User: What chemical problem does this site on the DUF2726 domain-containing protein from Thiomicrorhabdus pose for a nanobody?

Target: MRLSTSYKAKKQLLSGSESQLYQQLKEIGGTDMHVMPKQSLDHLIEPNINQWERNSGWESLQAQIREHVIDFVICDKEWNIICAIAYIDSNKNERVDPVVINSLDSASVPLITLYSHKDYTSDELADFIAHEVQRVL

Starting nanobody: QVQLQESGGGLVQPGGSLRLSCAASGSGFFLYVMGWYRQAPGKQRELVAAIGPGGTTNYADSVKGRFTISRDNAKNTVYLQMNSLKPEDTAVYYCTASLIDRPPLYWGQGTQVTVSS

In silico complex, binder last:
Amino acid sequence: MRLSTSYKAKKQLLSGSESQLYQQLKEIGGTDMHVMPKQSLDHLIEPNINQWERNSGWESLQAQIREHVIDFVICDKEWNIICAIAYIDSNKNERVDPVVINSLDSASVPLITLYSHKDYTSDELADFIAHEVQRVL
Amino acid sequence: QVQLQESGGGLVQPGGSLRLSCAASGSGFFLYVMGWYRQAPGKQRELVAAIGPGGTTNYADSVKGRFTISRDNAKNTVYLQMNSLKPEDTAVYYCTASLIDRPPLYWGQGTQVTVSS
């Protein structure tokens, strides 16, 4: 029996504006980096506590971040995480969830916020990303 | 860590042209300000040209209009096109990489440019 709430495939993973940003990011890094769209936050960070301690809460903390999706993650050639990118739809008055901000900050992973209403040239984006990443160093 | 290797130096007559290349290896090329310094015999190293991650360039007054710096992030390479060369441009040229607004962190081994008739 087919359920009335069966699933269907989305046609595209990225919106038009997200796809354009993806292409700009690829242009900036060439073969020197990997651009990974739509990554769960728990792929980037984990709780900084001893998982083996009785009732440490490690899995509960990891579950809290698993639901958050990072729009783009930049890695170097060796797959080291360089930064996370949040791409905010300005038409929806959205902002980055404090859980994402605070967890990435505590892990010293740079978070770069970009907005859909702004037209970034690839050069401006490269300077902005490099500047923000280097501030965390 | 970034490792830098220059090439393209040589002997050229006044008024001639050379193109220096610098191949970068390691990670994060796109994050650095890339540059060229030079050192003539008996003189201190001086900045010749720099190019930021986003392509913004800066030149020493003595080379402005004659030299052009460029970068190709896909190839991890920075170039210095040197036109209208003068004997005063004779020096060892070093490729550099630096953090934004910082002195060079990494240096190549240098390539000799000699301009003489």

Reply: The site mixes hydrophobic side chains with acidic ones, so a binder must cover nonpolar surface while satisfying nearby polar groups. Every structure and outcome here is computed rather than measured. Numbering runs sequentially along each chain, without an antibody scheme.

User: Would G to N at position 28, together with G to N at position 54, make the nanobody worse at binding the target or better?

Reply: Worse, by prediction, so the start remains the running best. In CDR1, G28 makes a backbone hydrogen bond to target D32; in CDR2, G54 grazes target D123, A126 and D127. The candidate has no reliable pose, and neither substitution can be singled out.

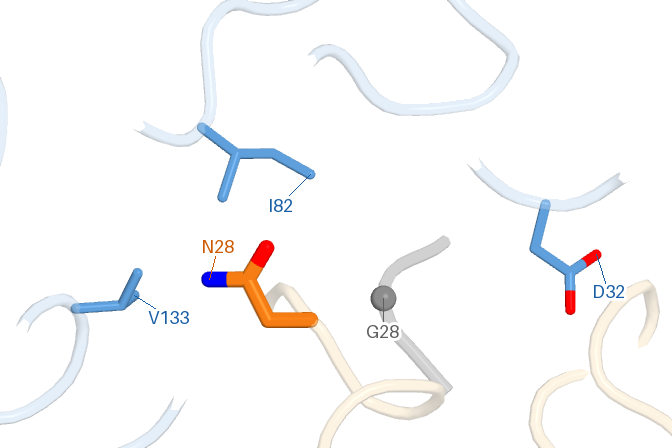
G to N at position 28 near target D32, I82 and V133, with the old residue gray, the new orange and the target blue. Throughout, dashed lines are the polar contacts of just the one model drawn; some don't hold up in repeat predictions, and the text doesn't count them.

User: Can G to H at position 54 out-bind the running best?

Reply: No, it is predicted to fall short. Its placement is uncertain, but a ring may not fit where glycine lies against the target helix.

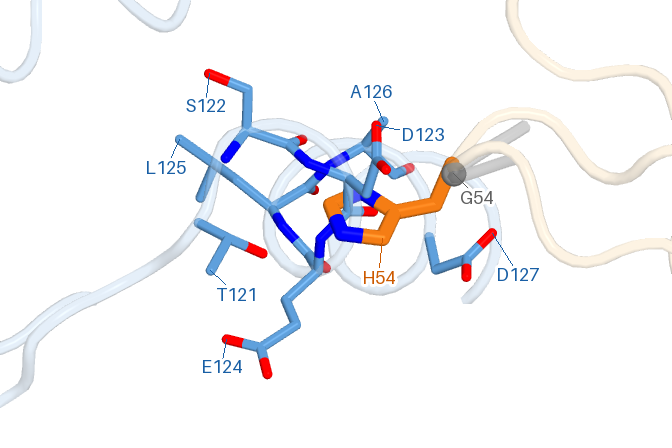
G to H at position 54, overlaid on the earlier pose beside target D123, A126 and D127.

User: With F to W at position 30, is binding tighter or looser?

Reply: Tighter, as modelled, making this the running best. In CDR1, F30 rests against target I28, M33 and I82. W30 keeps those and adds target G29, I74 and I129, suggesting that the larger ring fills a hydrophobic pocket more completely.

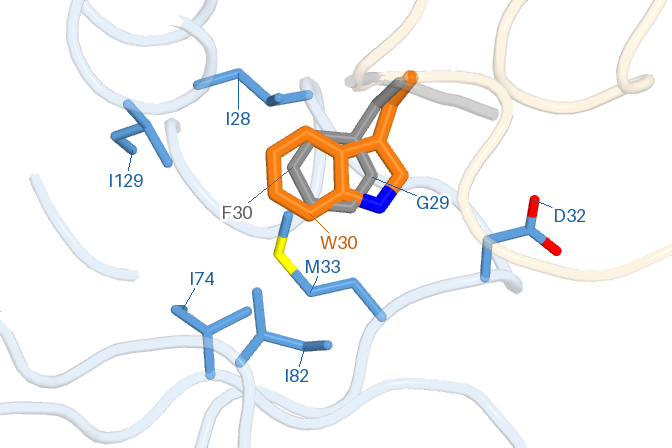
F to W at position 30 among target I28, G29, M33, I74, I82 and I129.

User: What does G to K at position 54 do to affinity?

Reply: It sharply reduces predicted affinity. Lysine might seem suited to target D123 and D127, yet no dependable pose emerges. Space or backbone shape may matter more here than charge.

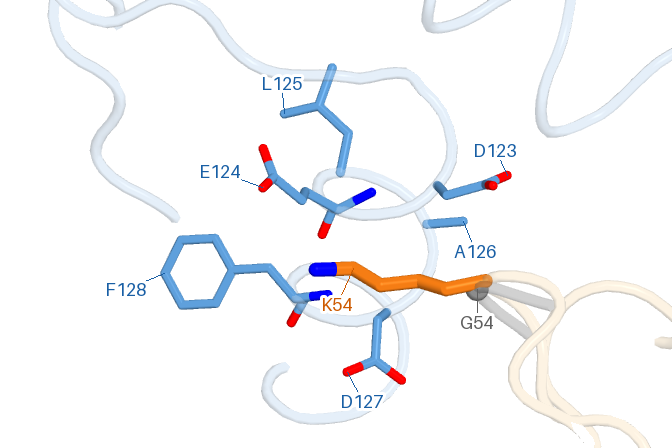
G to K at position 54, overlaid on the earlier pose beside target D123, A126 and D127.

User: Would P to Y at position 53 leave the nanobody worse at binding the target, or better?

Reply: Far worse, in the prediction. P53 in CDR2 sits against target A130, while the tyrosine candidate cannot be placed reliably. The substitution adds bulk and removes proline's backbone restraint, and either could unsettle the loop.

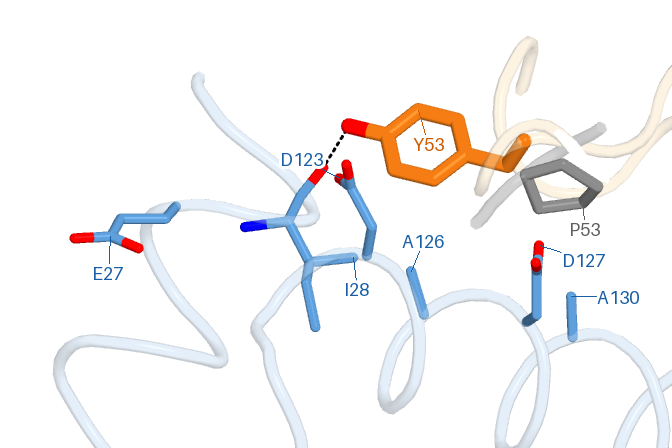
P to Y at position 53 near target I28, A126, D127 and A130.

User: Can G to S at position 26 beat the running best?

Reply: No, its computed binding is weaker. G26 in CDR1 makes a backbone hydrogen bond to target K77. S26 loses it and only brushes target D32, while binder W30 loses contact with target I74, suggesting a shift along the loop.

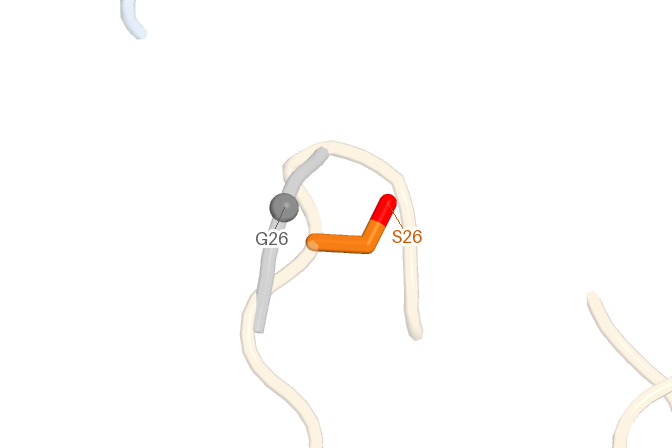
G to S at position 26, with no target residue close enough to draw.

User: Does combining W to F at position 30 with I to V at position 100 tighten or loosen binding?

Reply: It is predicted to loosen it greatly, leaving no trustworthy pose. I100 in CDR3 lies against target A130, H131 and Q134, with a backbone hydrogen bond to the last. Giving up the tryptophan probably contributes, but the shorter valine's effect cannot be separated.

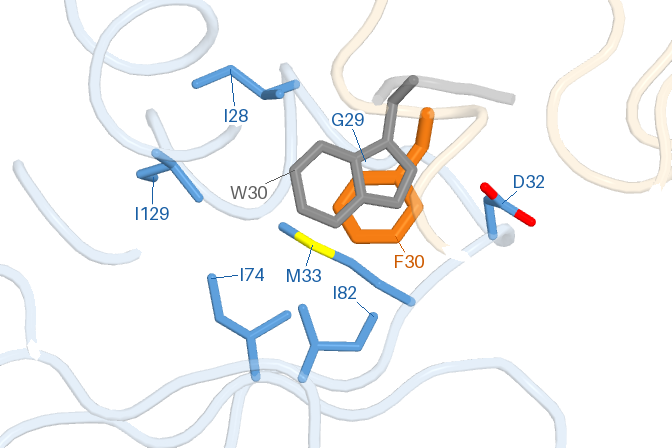
W to F at position 30 among target I28, M33, I74, I82 and I129.

User: How does I to M at position 100 affect affinity?

Reply: It lowers predicted affinity steeply. No reliable arrangement replaces isoleucine's contacts with target A130, H131 and Q134. That helical surface may suit a branched side chain better than a longer, flexible one.

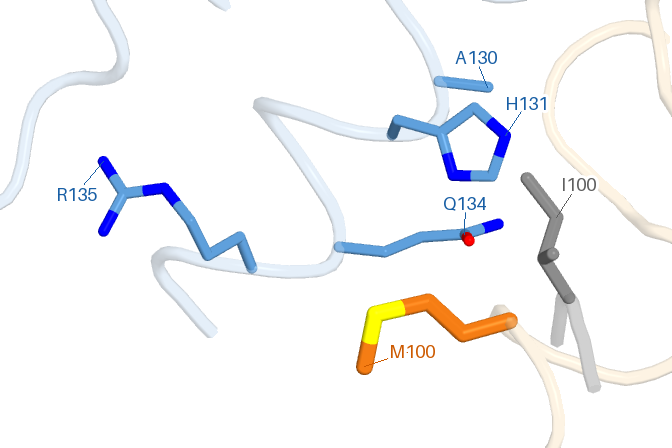
I to M at position 100 beside target A130, H131, Q134 and R135.

User: Would G to N at position 54, on its own, give a better binder or a worse one?

Reply: A far worse one, by prediction, with no settled pose. Histidine, lysine and asparagine differ chemically yet all lose, which suggests that this close approach to the target helix depends on glycine's smallness or backbone freedom.

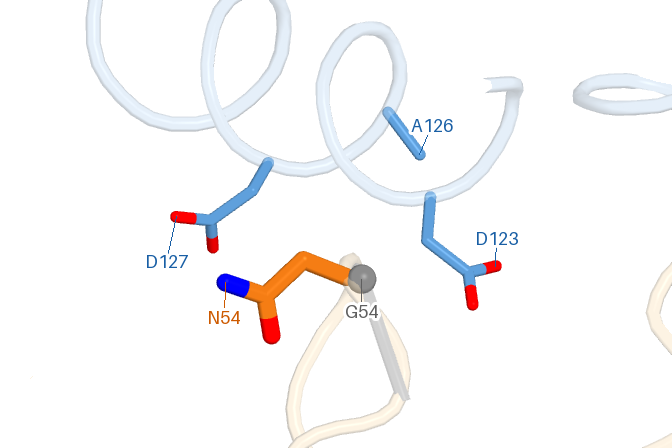
G to N at position 54, overlaid on the earlier pose beside target D123, A126 and D127.

User: Can G to W at position 26 out-bind the running best?

Reply: No, it is expected to fall short. The pose is too uncertain to show whether the bond to target K77 survives. Since small serine also loses, the loop may need a conformation that glycine adopts easily.

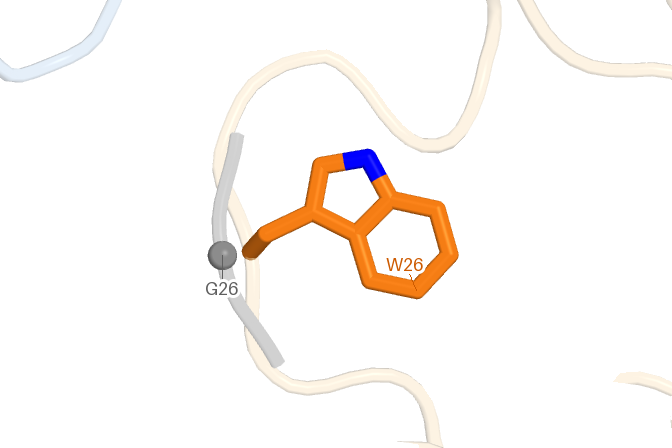
G to W at position 26, with no target residue within drawing range.

User: With S to N at position 27 and L to Y at position 99, is binding tighter or looser?

Reply: Tighter, by prediction, and both join W30 in the running best. In CDR1, S27 only skims target D76, K77 and E78, whereas N27 settles against D76 and K77 and hydrogen-bonds to the latter's backbone. In CDR3, Y99 keeps leucine's contact with target Q134 and also reaches target L137. Either longer side chain could supply the gain.

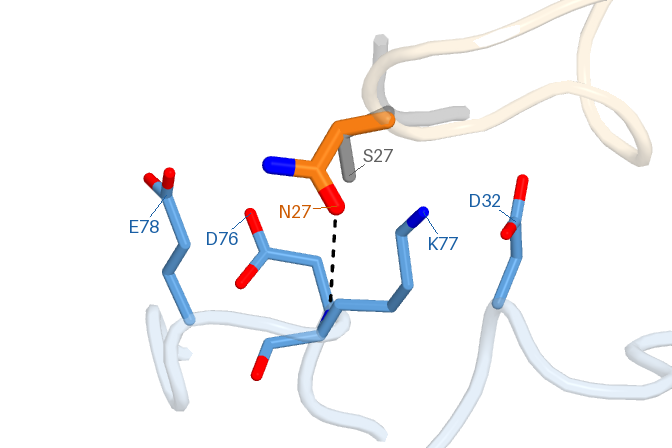
S to N at position 27 near target D32, D76, K77 and E78.

User: What does P to T at position 53 do to affinity?

Reply: It reduces modelled affinity. In the running best, P53 touches target A126 and A130. T53 keeps the A130 contact but trades the other for a hydrogen bond to target D127. With tyrosine also losing, proline's compact, rigid ring seems worth more than that bond.

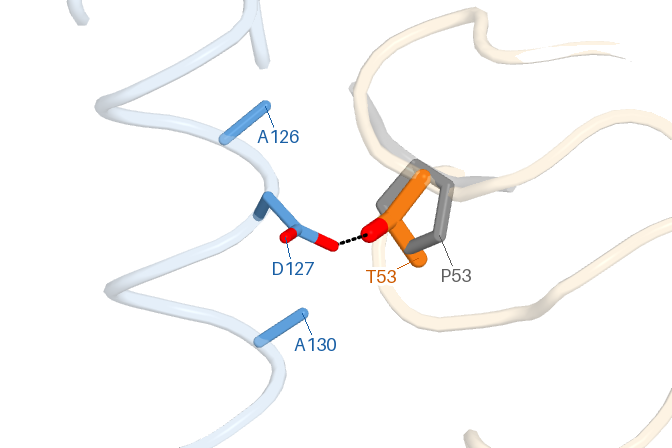
P to T at position 53 beside target A126, D127 and A130.

User: Hypothetically, would the nanobody be worse at binding the target or better with G to N at position 55?

Reply: Better, as computed, and the substitution is carried forward. G55 in CDR2 has no consistent target contact, while N55 meets target D123 and hydrogen-bonds to it. An amide is a natural donor to a carboxylate, and this apparently outweighs binder W30 losing contact with target I82.

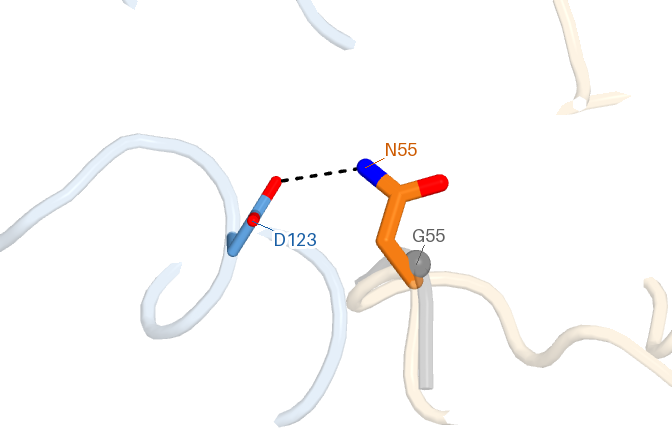
G to N at position 55 beside target D123.

User: Can G to V at position 28 beat the running best?

Reply: Yes, it is predicted to, and it takes over. V28 keeps glycine's backbone hydrogen bond to target D32. The gains appear at binder W30, which regains target I82 and hydrogen-bonds to the backbone of target D32. Valine may restrain the loop in a shape that seats the tryptophan better.

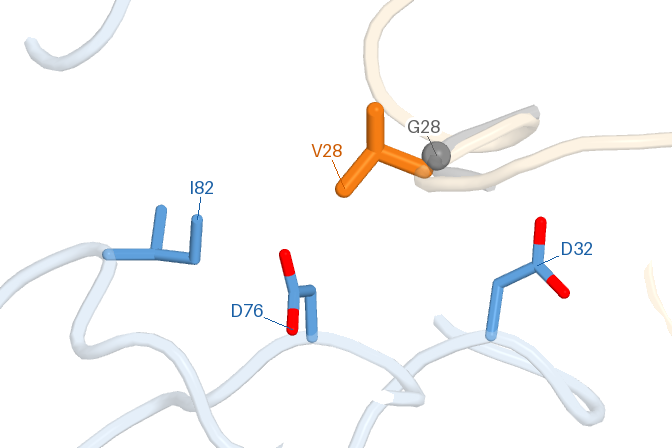
G to V at position 28 near target D32, D76 and I82.

User: With F to L at position 29, does the candidate bind more tightly or more loosely?

Reply: Much more loosely, in the prediction. F29 makes a backbone hydrogen bond to target D32, which L29 scarcely touches. Binder G26 and N27 also lose their hold on target K77, so the aromatic ring may support the shape of CDR1.

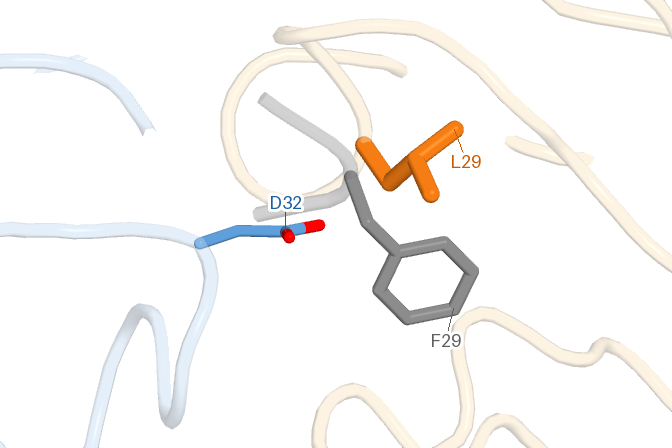
F to L at position 29 beside target D32.

User: Which design is best overall?

Reply: The one carrying N27, V28, W30, N55 and Y99. It is predicted to bind far better than the start, with a confidently modelled interface.

Final nanobody: QVQLQESGGGLVQPGGSLRLSCAASGNVFWLYVMGWYRQAPGKQRELVAAIGPGNTTNYADSVKGRFTISRDNAKNTVYLQMNSLKPEDTAVYYCTASYIDRPPLYWGQGTQVTVSS

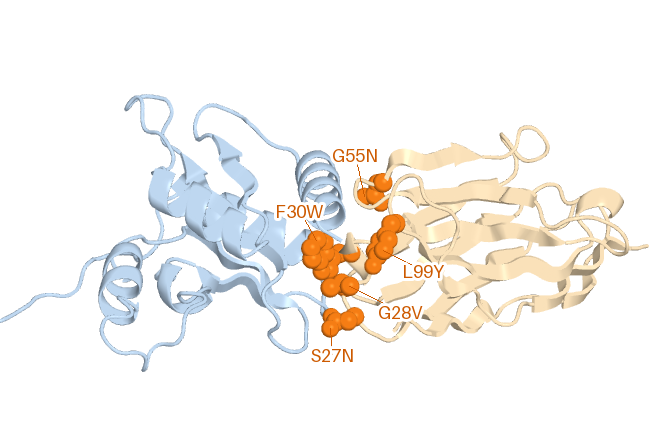
The final complex, with the target pale blue, the binder pale orange and side chains that differ from the start as orange spheres.

User: What does this target want from a binder?

Reply: The predictions favor a large aromatic anchor, W30, among target I28, M33, I74, I82 and I129. Around it, the backbones of binder V28 and F29 bond to target D32, while the amide-bearing N27 engages target D76 and K77. Framework N73 and N76 add hydrogen bonds to target I28, T31 and D32.

Along the target stretch from A130 to L137, they favor nonpolar contact from binder L31, P53, Y99 and I100, though Y99 is only assessed together with N27. Target D123 suits a hydrogen-bond donor at binder position 55.

They argue against replacing the binder's glycines at 26 and 54, proline at 53, aromatic ring at 29 or isoleucine at 100, all of which probably preserve loop shape or close fit.